Substitutions in a 65-residue minibinder designed against AlkB

The target is the bacterial alpha-ketoglutarate-dependent dioxygenase AlkB.

Target sequence: MTQTLKLRHQPGWLLDADATLKGLQAEVPWQQDSIQIFGQRRLLPRLTCWMADPGFAYTYSGEQQIAQPWIPRVLDLRCAANAFAGCAFNSVLINLYRDGDDRMGWHADDEPELDPSAPIASLSLGATRSFRFKPKGRGPDSRERHCLELGHGDLLLMDPPTQQHWLHELPRRRRVSQPRLNLTFRLLRPS

Starting binder sequence: DDDDEILDEFLDFFGLREEFNRFSRRRRRRFFRALRREARRAERRGIPQERLFIKLAHIFERVGR

Folding the sequences together gives this model.
């Protein structure tokens, strides 16, 4: 099981992380997805923005994303991520976790829109947060956990077949009062 | 166990602990059986946790009627 968890973690990969965080917070056209439940609108615990090349579509954790135009700062980051990963990423999901109460529950990036042979590149900015992995399924091995602490400027590559075998989450961390901004670059299949 | 953790996480996500505690013992058991069924289905089908929670919320509303 563990040999299917293929991670490459580069702490402090982005040297100008402070300026990048500040710029992205101001420049990204943030949205907050919601669900209708109990007769009321409930907000999901994070802000998001999806950018992609024309003609691509993506449903992330059950929510269809609306493509925004690429912005120059994100294109620069894509270029650097492409070079490091050896992959021509054509989309990015940007998440803002405003404090430790914002989070993302267990899921895998295994949607049919994704090229399953490509890596996924995750750039973290701001507050250090725990990023946890567990195997899909039940049984004794399903209690295995792997944790990374993803800090400011960290790049994480998740290589195949990670998404086929593992779930991941960003759990709540109540003591964190500062934001975490994450850019996840993905290669989508042609339509 | 895993299903008890899912229950706790679900109740925390929507802030439903007090409402759940007001359920009769019979309603709590009915909800938990449905939770177990849906959690196992979600696992087999790769359904993200937040989508599982949305489905559980609809079931919770029906059980509470």
């Amino acid at each position: 099981m563990t040999q299917t968890l293929k991670l490459r973690h580069q702490p402090g990969w982005l040297l100008d992380a402070d300026a990048t965080l500040k710029g992205l917070q101001a420049e990204v056209p943030w949205q907050q997805d919601s669900i209708q439940i109990f007769g009321q609108r409930r907000l999901l615990p994070r802000l998001t923005c999806w950018m992609a090349d024309p003609g691509f579509a993506y449903t992330y954790s059950g929510e269809q994303q609306i493509a925004q135009p690429w912005i120059p700062r994100v294109l620069d980051l894509r270029c650097a991520a492409n070079a490091f990963a050896g992959c021509a990423f054509n989309s990015v999901l940007i998440n803002l976790y405003r404090d430790g109460d914002d989070r993302m529950g267990w899921h895998a990036d295994d949607e049919p829109e994704l090229d399953p042979s490509a890596p996924i590149a995750s750039l973290s900015l701001g507050a250090t947060r725990s990023f946890r992995f567990k195997p899909k399924g039940r049984g004794p091995d399903s209690r295995e956990r792997h944790c990374l602490e993803l800090g400011h400027g960290d790049l994480l590559l998740m290589d195949p077949p990670t998404q086929q075998h593992w779930l991941h989450e960003l759990p709540r961390r109540r003591r964190v009062s500062q934001p975490r901004l994450n850019l996840t670059f993905r290669l989508l299949r042609p339509s | 166990d895993d299903d008890d953790e899912i229950l706790d996480e679900f109740l925390d996500f929507f802030g439903l602990r007090e409402e759940f505690n007001r359920f009769s013992r019979r309603r709590r058991r009915r909800f938990f059986r449905a939770l177990r069924r849906e959690a196992r289905r979600a696992e087999r089908r790769g359904i993200p946790q937040e989508r599982l929670f949305i489905k559980l919320a609809h079931i919770f509303e029906r059980v509470g009627r």

All structures and effects described here are computed, and none has been measured in an experiment.

The mutant F14W/E61I is annotated as affinity-lowering in the prediction, relative to the starting design. Binder F14, in helix 1, lies against target I35, I37 and F38. Tryptophan keeps the backbone hydrogen bond to target R42, but exchanges F38 for the side chains of R42 and L44. In helix 4, position 61 likewise moves from target F38 to I37. Weaker coverage of F38 may explain the decline, and the starting design is retained.

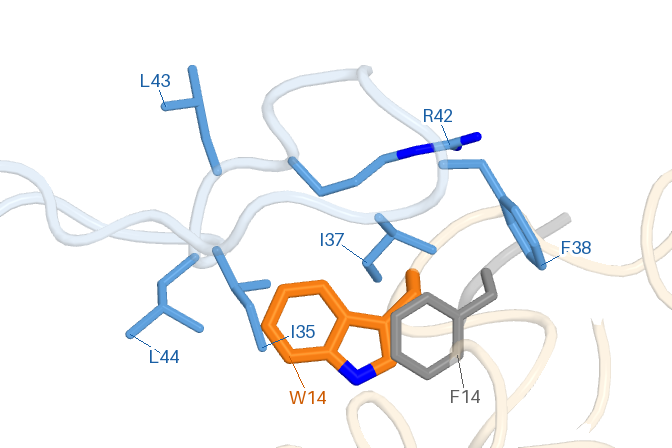
F14W beside target I35, I37, F38, R42 and L44, with the old side chain in gray, the new one in orange and target residues in blue. The close-ups each come from a single predicted structure, whose polar contacts are dashed; the text counts only contacts that most of the models share.

Predicted binding with F13Y/R51I improves. In helix 1, tyrosine preserves the contact of binder F13 with target P45. In helix 4, R51 only grazes target S61 and G62, whereas isoleucine rests against Y60 and S61, a surface that plausibly suits a compact hydrophobic side chain. Binder D12 also gains a salt bridge to target R103, and binder E50 a hydrogen bond to target Y60. Neither substitution is tested alone, and both are carried forward in the best design so far.

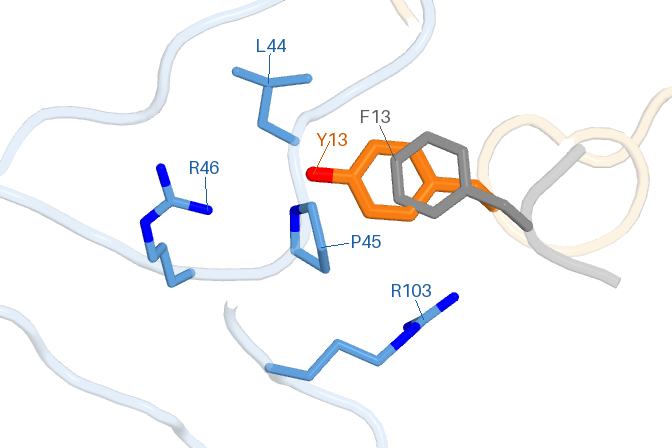
F13Y with target L44, P45, R46 and R103.

Carrying F14Q/Q49F/I51F, the binder is expected to attach much less firmly. No reliable bound arrangement emerges, so the new contacts are unknown. Glutamine puts a polar group where binder F14 meets target I35, I37 and L44. The phenylalanines add bulk to helix 4, where Q49 lies along target G105 and W106 and I51 touches target Y60 and S61. Lost hydrophobic contact or crowding could each be responsible, and the mutant is discarded.

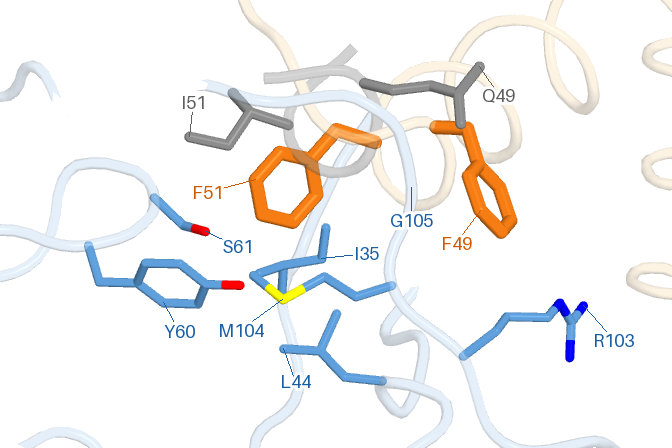
Q49F and I51F with target Y60, S61, M104 and G105.

The computed effect of D12E/A57M on binding is strongly negative. Binder D12, in helix 1, forms salt bridges with target R103 and R172, while the longer glutamate pairs with R172 and R174. In helix 4, A57 sits against target I37, but methionine merely brushes Q40. The binder shifts, and its F14 loses target I35, L44 and the backbone bond to R42. Conserving the charge evidently does not guarantee the same fit, although methionine may be what displaces the binder. Neither substitution is kept.

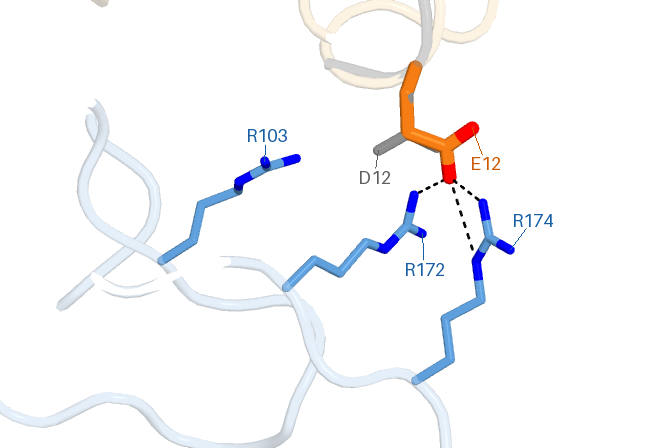
D12E with target R103, R172 and R174, with the old binder superimposed on the new pose.

F14G/E43D/A57W seems, in the model, to diminish affinity. Glycine at binder position 14 keeps the backbone bond to target R42 but has no side chain to cover I35, I37 and L44. In helix 3, aspartate retains the salt bridge of E43 to target R138 and adds K134 and L167 as partners. W57 reaches target F38 as well as I37, and the binder shifts. The additions probably fail to compensate for the missing ring, and the best design so far is unchanged.

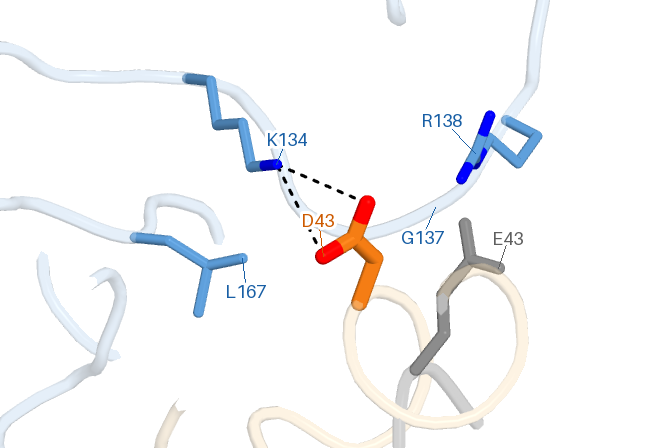
E43D with target K134, R138 and L167.

The next mutant, E50M/I54V, is predicted to hurt binding severely. Binder E50, in helix 4, touches target L44 and Y60, forms a salt bridge with R46 and accepts a hydrogen bond from Y60. Uncharged methionine contacts L44 and S61 but makes neither polar interaction. Valine at position 54 still meets target I35, with one carbon fewer. The lost carboxylate is the likelier cause, though it is not isolated, and both substitutions are dropped.

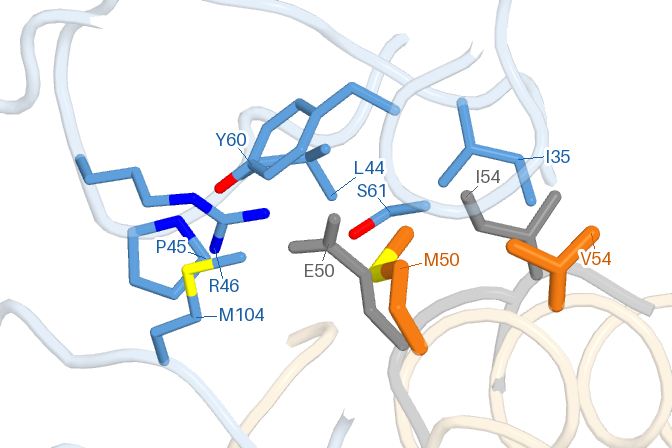
E50M and I54V with target I35, L44, R46, Y60 and S61.

D12W/A57V is annotated as strongly affinity-lowering by prediction. Tryptophan lies against target D101, R103 and R172, but cannot reproduce the salt bridges of binder D12 to the two arginines. V57 adds target I35 to the I37 contact of alanine. Binder E9 picks up a salt bridge to target R103, apparently an insufficient replacement. Because positions 12 and 57 again change together, their contributions remain entangled, and both keep their original residues.

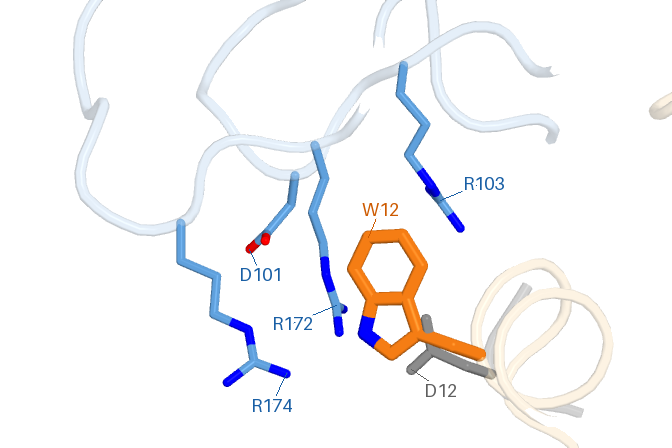
D12W with target D101, R103 and R172.

Modelled binding with E50L/F60Y worsens. Leucine at binder position 50 keeps only target L44, giving up R46 and Y60. Further along helix 4, binder F60 rests on target F38, which tyrosine scarcely reaches. The binder shifts, breaking its D12 salt bridge to target R103 and its F14 backbone bond to target R42. The result is consistent with a need for an acid beside target R46, and the mutant is set aside.

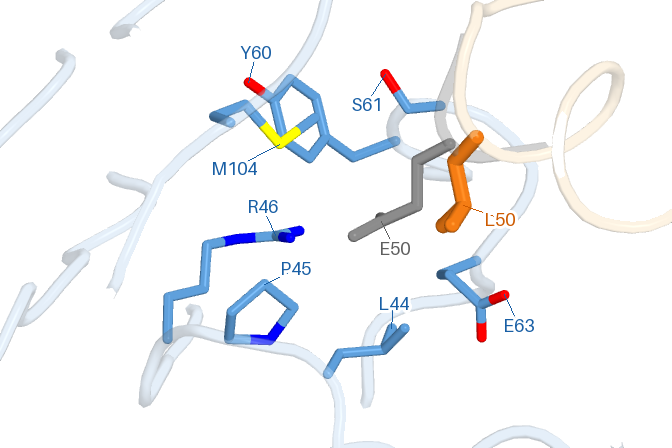
E50L with target L44, R46 and Y60.

With F14Y/E50N, the binder is expected to attach far less firmly, and no dependable complex is obtained. Tyrosine adds a hydroxyl to the binder ring that contacts nonpolar target I35, I37 and L44. Asparagine is shorter than binder E50 and lacks the charge that pairs with target R46. Either change could plausibly unsettle the interface, but there are no new contacts to distinguish them. Neither is adopted.

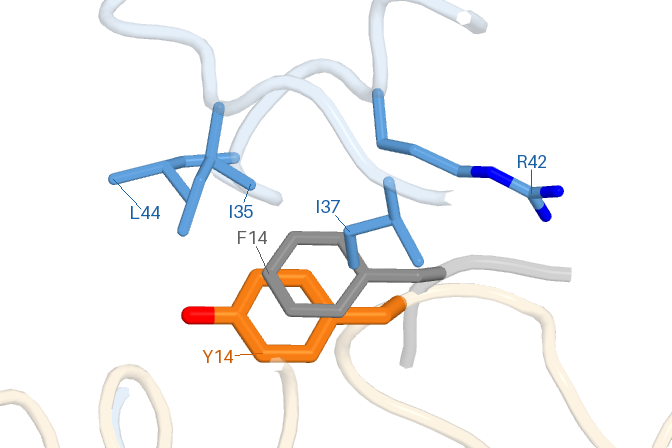
F14Y with target I35, I37, R42 and L44.

The predicted effect of R40Y/E43L on binding is roughly neutral. Both positions are in helix 3 and touch target R138, with binder R40 bringing a like charge close and E43 forming a salt bridge. Tyrosine and leucine maintain the contact without either charge. Removing a repulsion may offset removing an attraction, or this site may simply contribute little. The best design so far stays as it is.

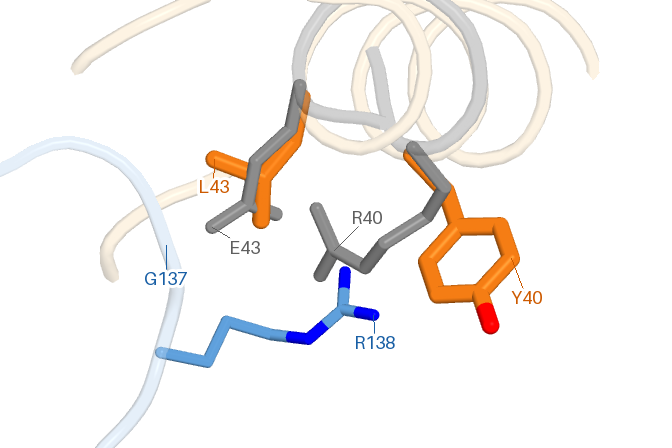
E43L and R40Y with target G137 and R138.

P48Y/G64S seems to diminish the computed affinity. Binder P48, in the loop before helix 4, touches target H107. Tyrosine extends to target Y60 and M104 as well and forms a hydrogen bond with Y58. Near the binder's C terminus, serine loses the faint contact of G64 with target F38. The binder shifts, and its D12, F14 and E43 lose contacts with target R103, L44 and R138, respectively. The larger side chain may gain local contacts at the expense of the overall fit, and the mutant is not retained.

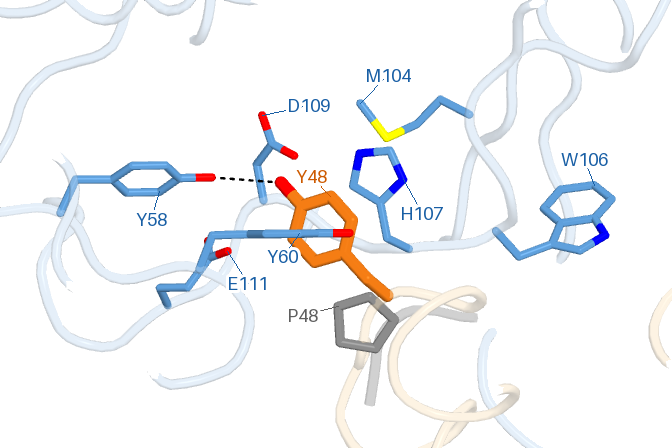
P48Y with target Y58, Y60, M104 and H107.

The mutant F14R/P48V is expected to hurt binding greatly, and its position on the target cannot be assigned with confidence. Arginine replaces the binder ring that covers target I35, I37 and L44, introducing a positive charge near target R42. Valine removes the proline's backbone constraint beside target H107. The charge appears poorly suited to this greasy patch, though valine may contribute, and both substitutions are rejected.

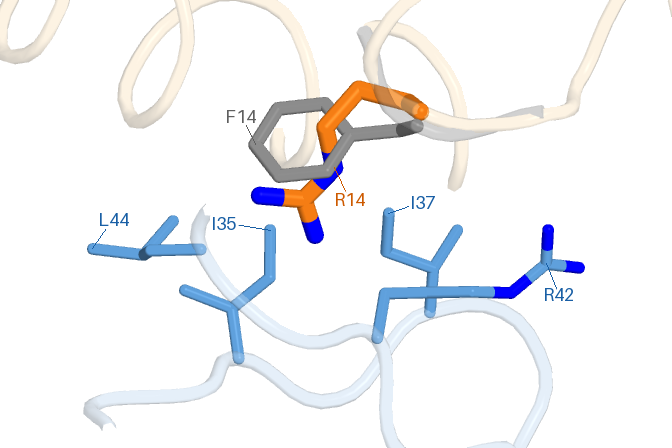
F14R with target I35, I37, R42 and L44, with the mutant superimposed on the earlier design's pose.

G15H/F60L is annotated as affinity-enhancing in the prediction. In the loop after helix 1, histidine keeps the backbone hydrogen bond of binder G15 to target R42. Leucine remains on target F38, as binder F60 was. Elsewhere, binder Y13, L16 and E61 gain contacts with target R103, F38 and I37, respectively, while binder F14 loses target I37. The unchanged partners at the substituted positions do not explain the gain, which may come from these neighboring adjustments. This mutant becomes the best design so far.

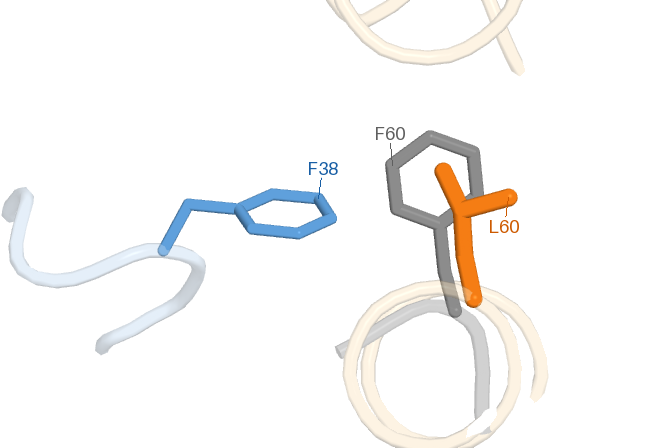
F60L with target F38.

Predicted binding with P48G/I54F/H58R improves. Glycine at binder position 48 only skims target W106 and H107, where proline rested on H107. In helix 4, I54 contacts only target I35, whereas phenylalanine spans I35, L44 and S61. Binder H58 hardly reaches target Q36 and I37, but arginine lies along I35 and donates a hydrogen bond to the Q36 backbone. Binder F14 also regains target I37, and binder Y13 forms a hydrogen bond to target R46. Fuller coverage of the hydrophobic patch is a reasonable explanation, though no single substitution can be credited. All three are carried forward.

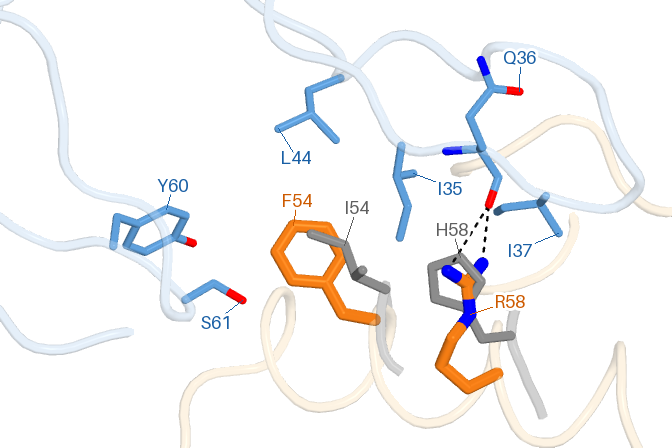
I54F and H58R with target I35, Q36, L44 and S61.

Carrying E19V/E50W, the binder is predicted to attach much less firmly. In helix 2, valine keeps the contact of binder E19 with target F38 but forfeits its salt bridge to R42. Tryptophan at position 50 lies against target L44, R46 and Y60 without the salt bridge to R46. Added nonpolar surface appears to be a poor exchange for these charge pairs, and the mutant is discarded.

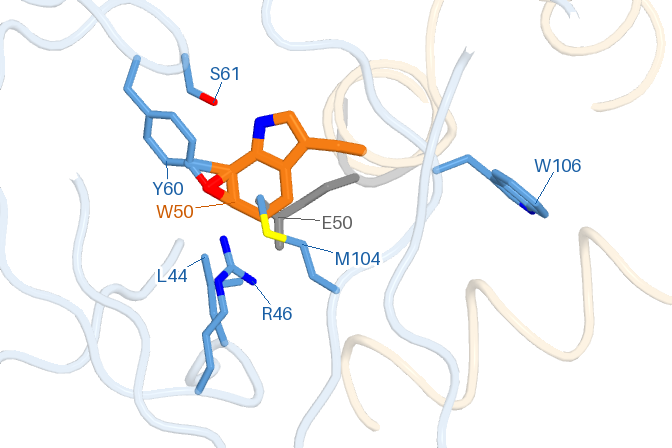
E50W with target L44, R46 and Y60.

The best design overall carries F13Y, G15H, P48G, R51I, I54F, H58R and F60L. It is predicted to bind far better than the starting design, with a confidently modelled interface.

Final binder sequence: DDDDEILDEFLDYFHLREEFNRFSRRRRRRFFRALRREARRAERRGIGQEILFFKLARILERVGR

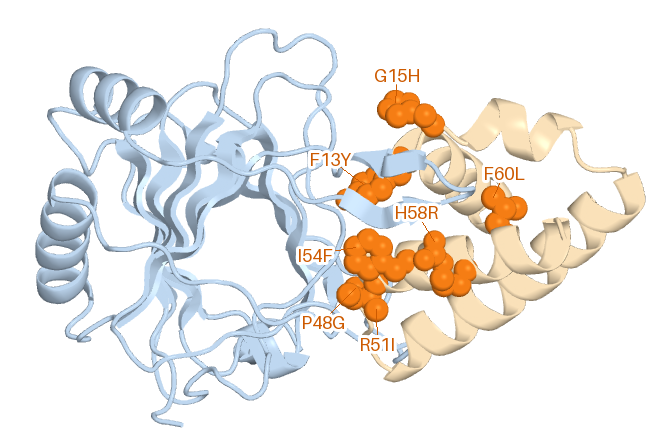
The final complex, with the target in pale blue, the binder in pale orange and side chains that differ from the start as orange spheres.

The predictions favor hydrophobic coverage of target I35, I37, F38 and L44. Binder F14 and F54 supply aromatic rings, supported by L16, F23, A57 and L60, while I51 rests on target S61. Binder positions 14, 15 and 49 form backbone hydrogen bonds with target R42 or W106, and binder R58 reaches the backbone of target Q36. Around this patch, the models favor acids facing the target's arginines: E50 for R46, D12 for R103 and R172, and E19 for R42. Tyrosine at binder position 13 combines contact with target P45 and a hydrogen bond to R46, whereas positions 40 and 43, facing target R138, tolerate an uncharged pair.

The predictions disfavor every tested mutant that replaces binder F14, removes the charge of E50, alters D12 or enlarges A57, as well as those with tyrosine or valine at position 48. These substitutions always occur with others, so the preferences are inferences. They suggest avoiding extra bulk wherever it costs a salt bridge or moves the binder off its established contacts.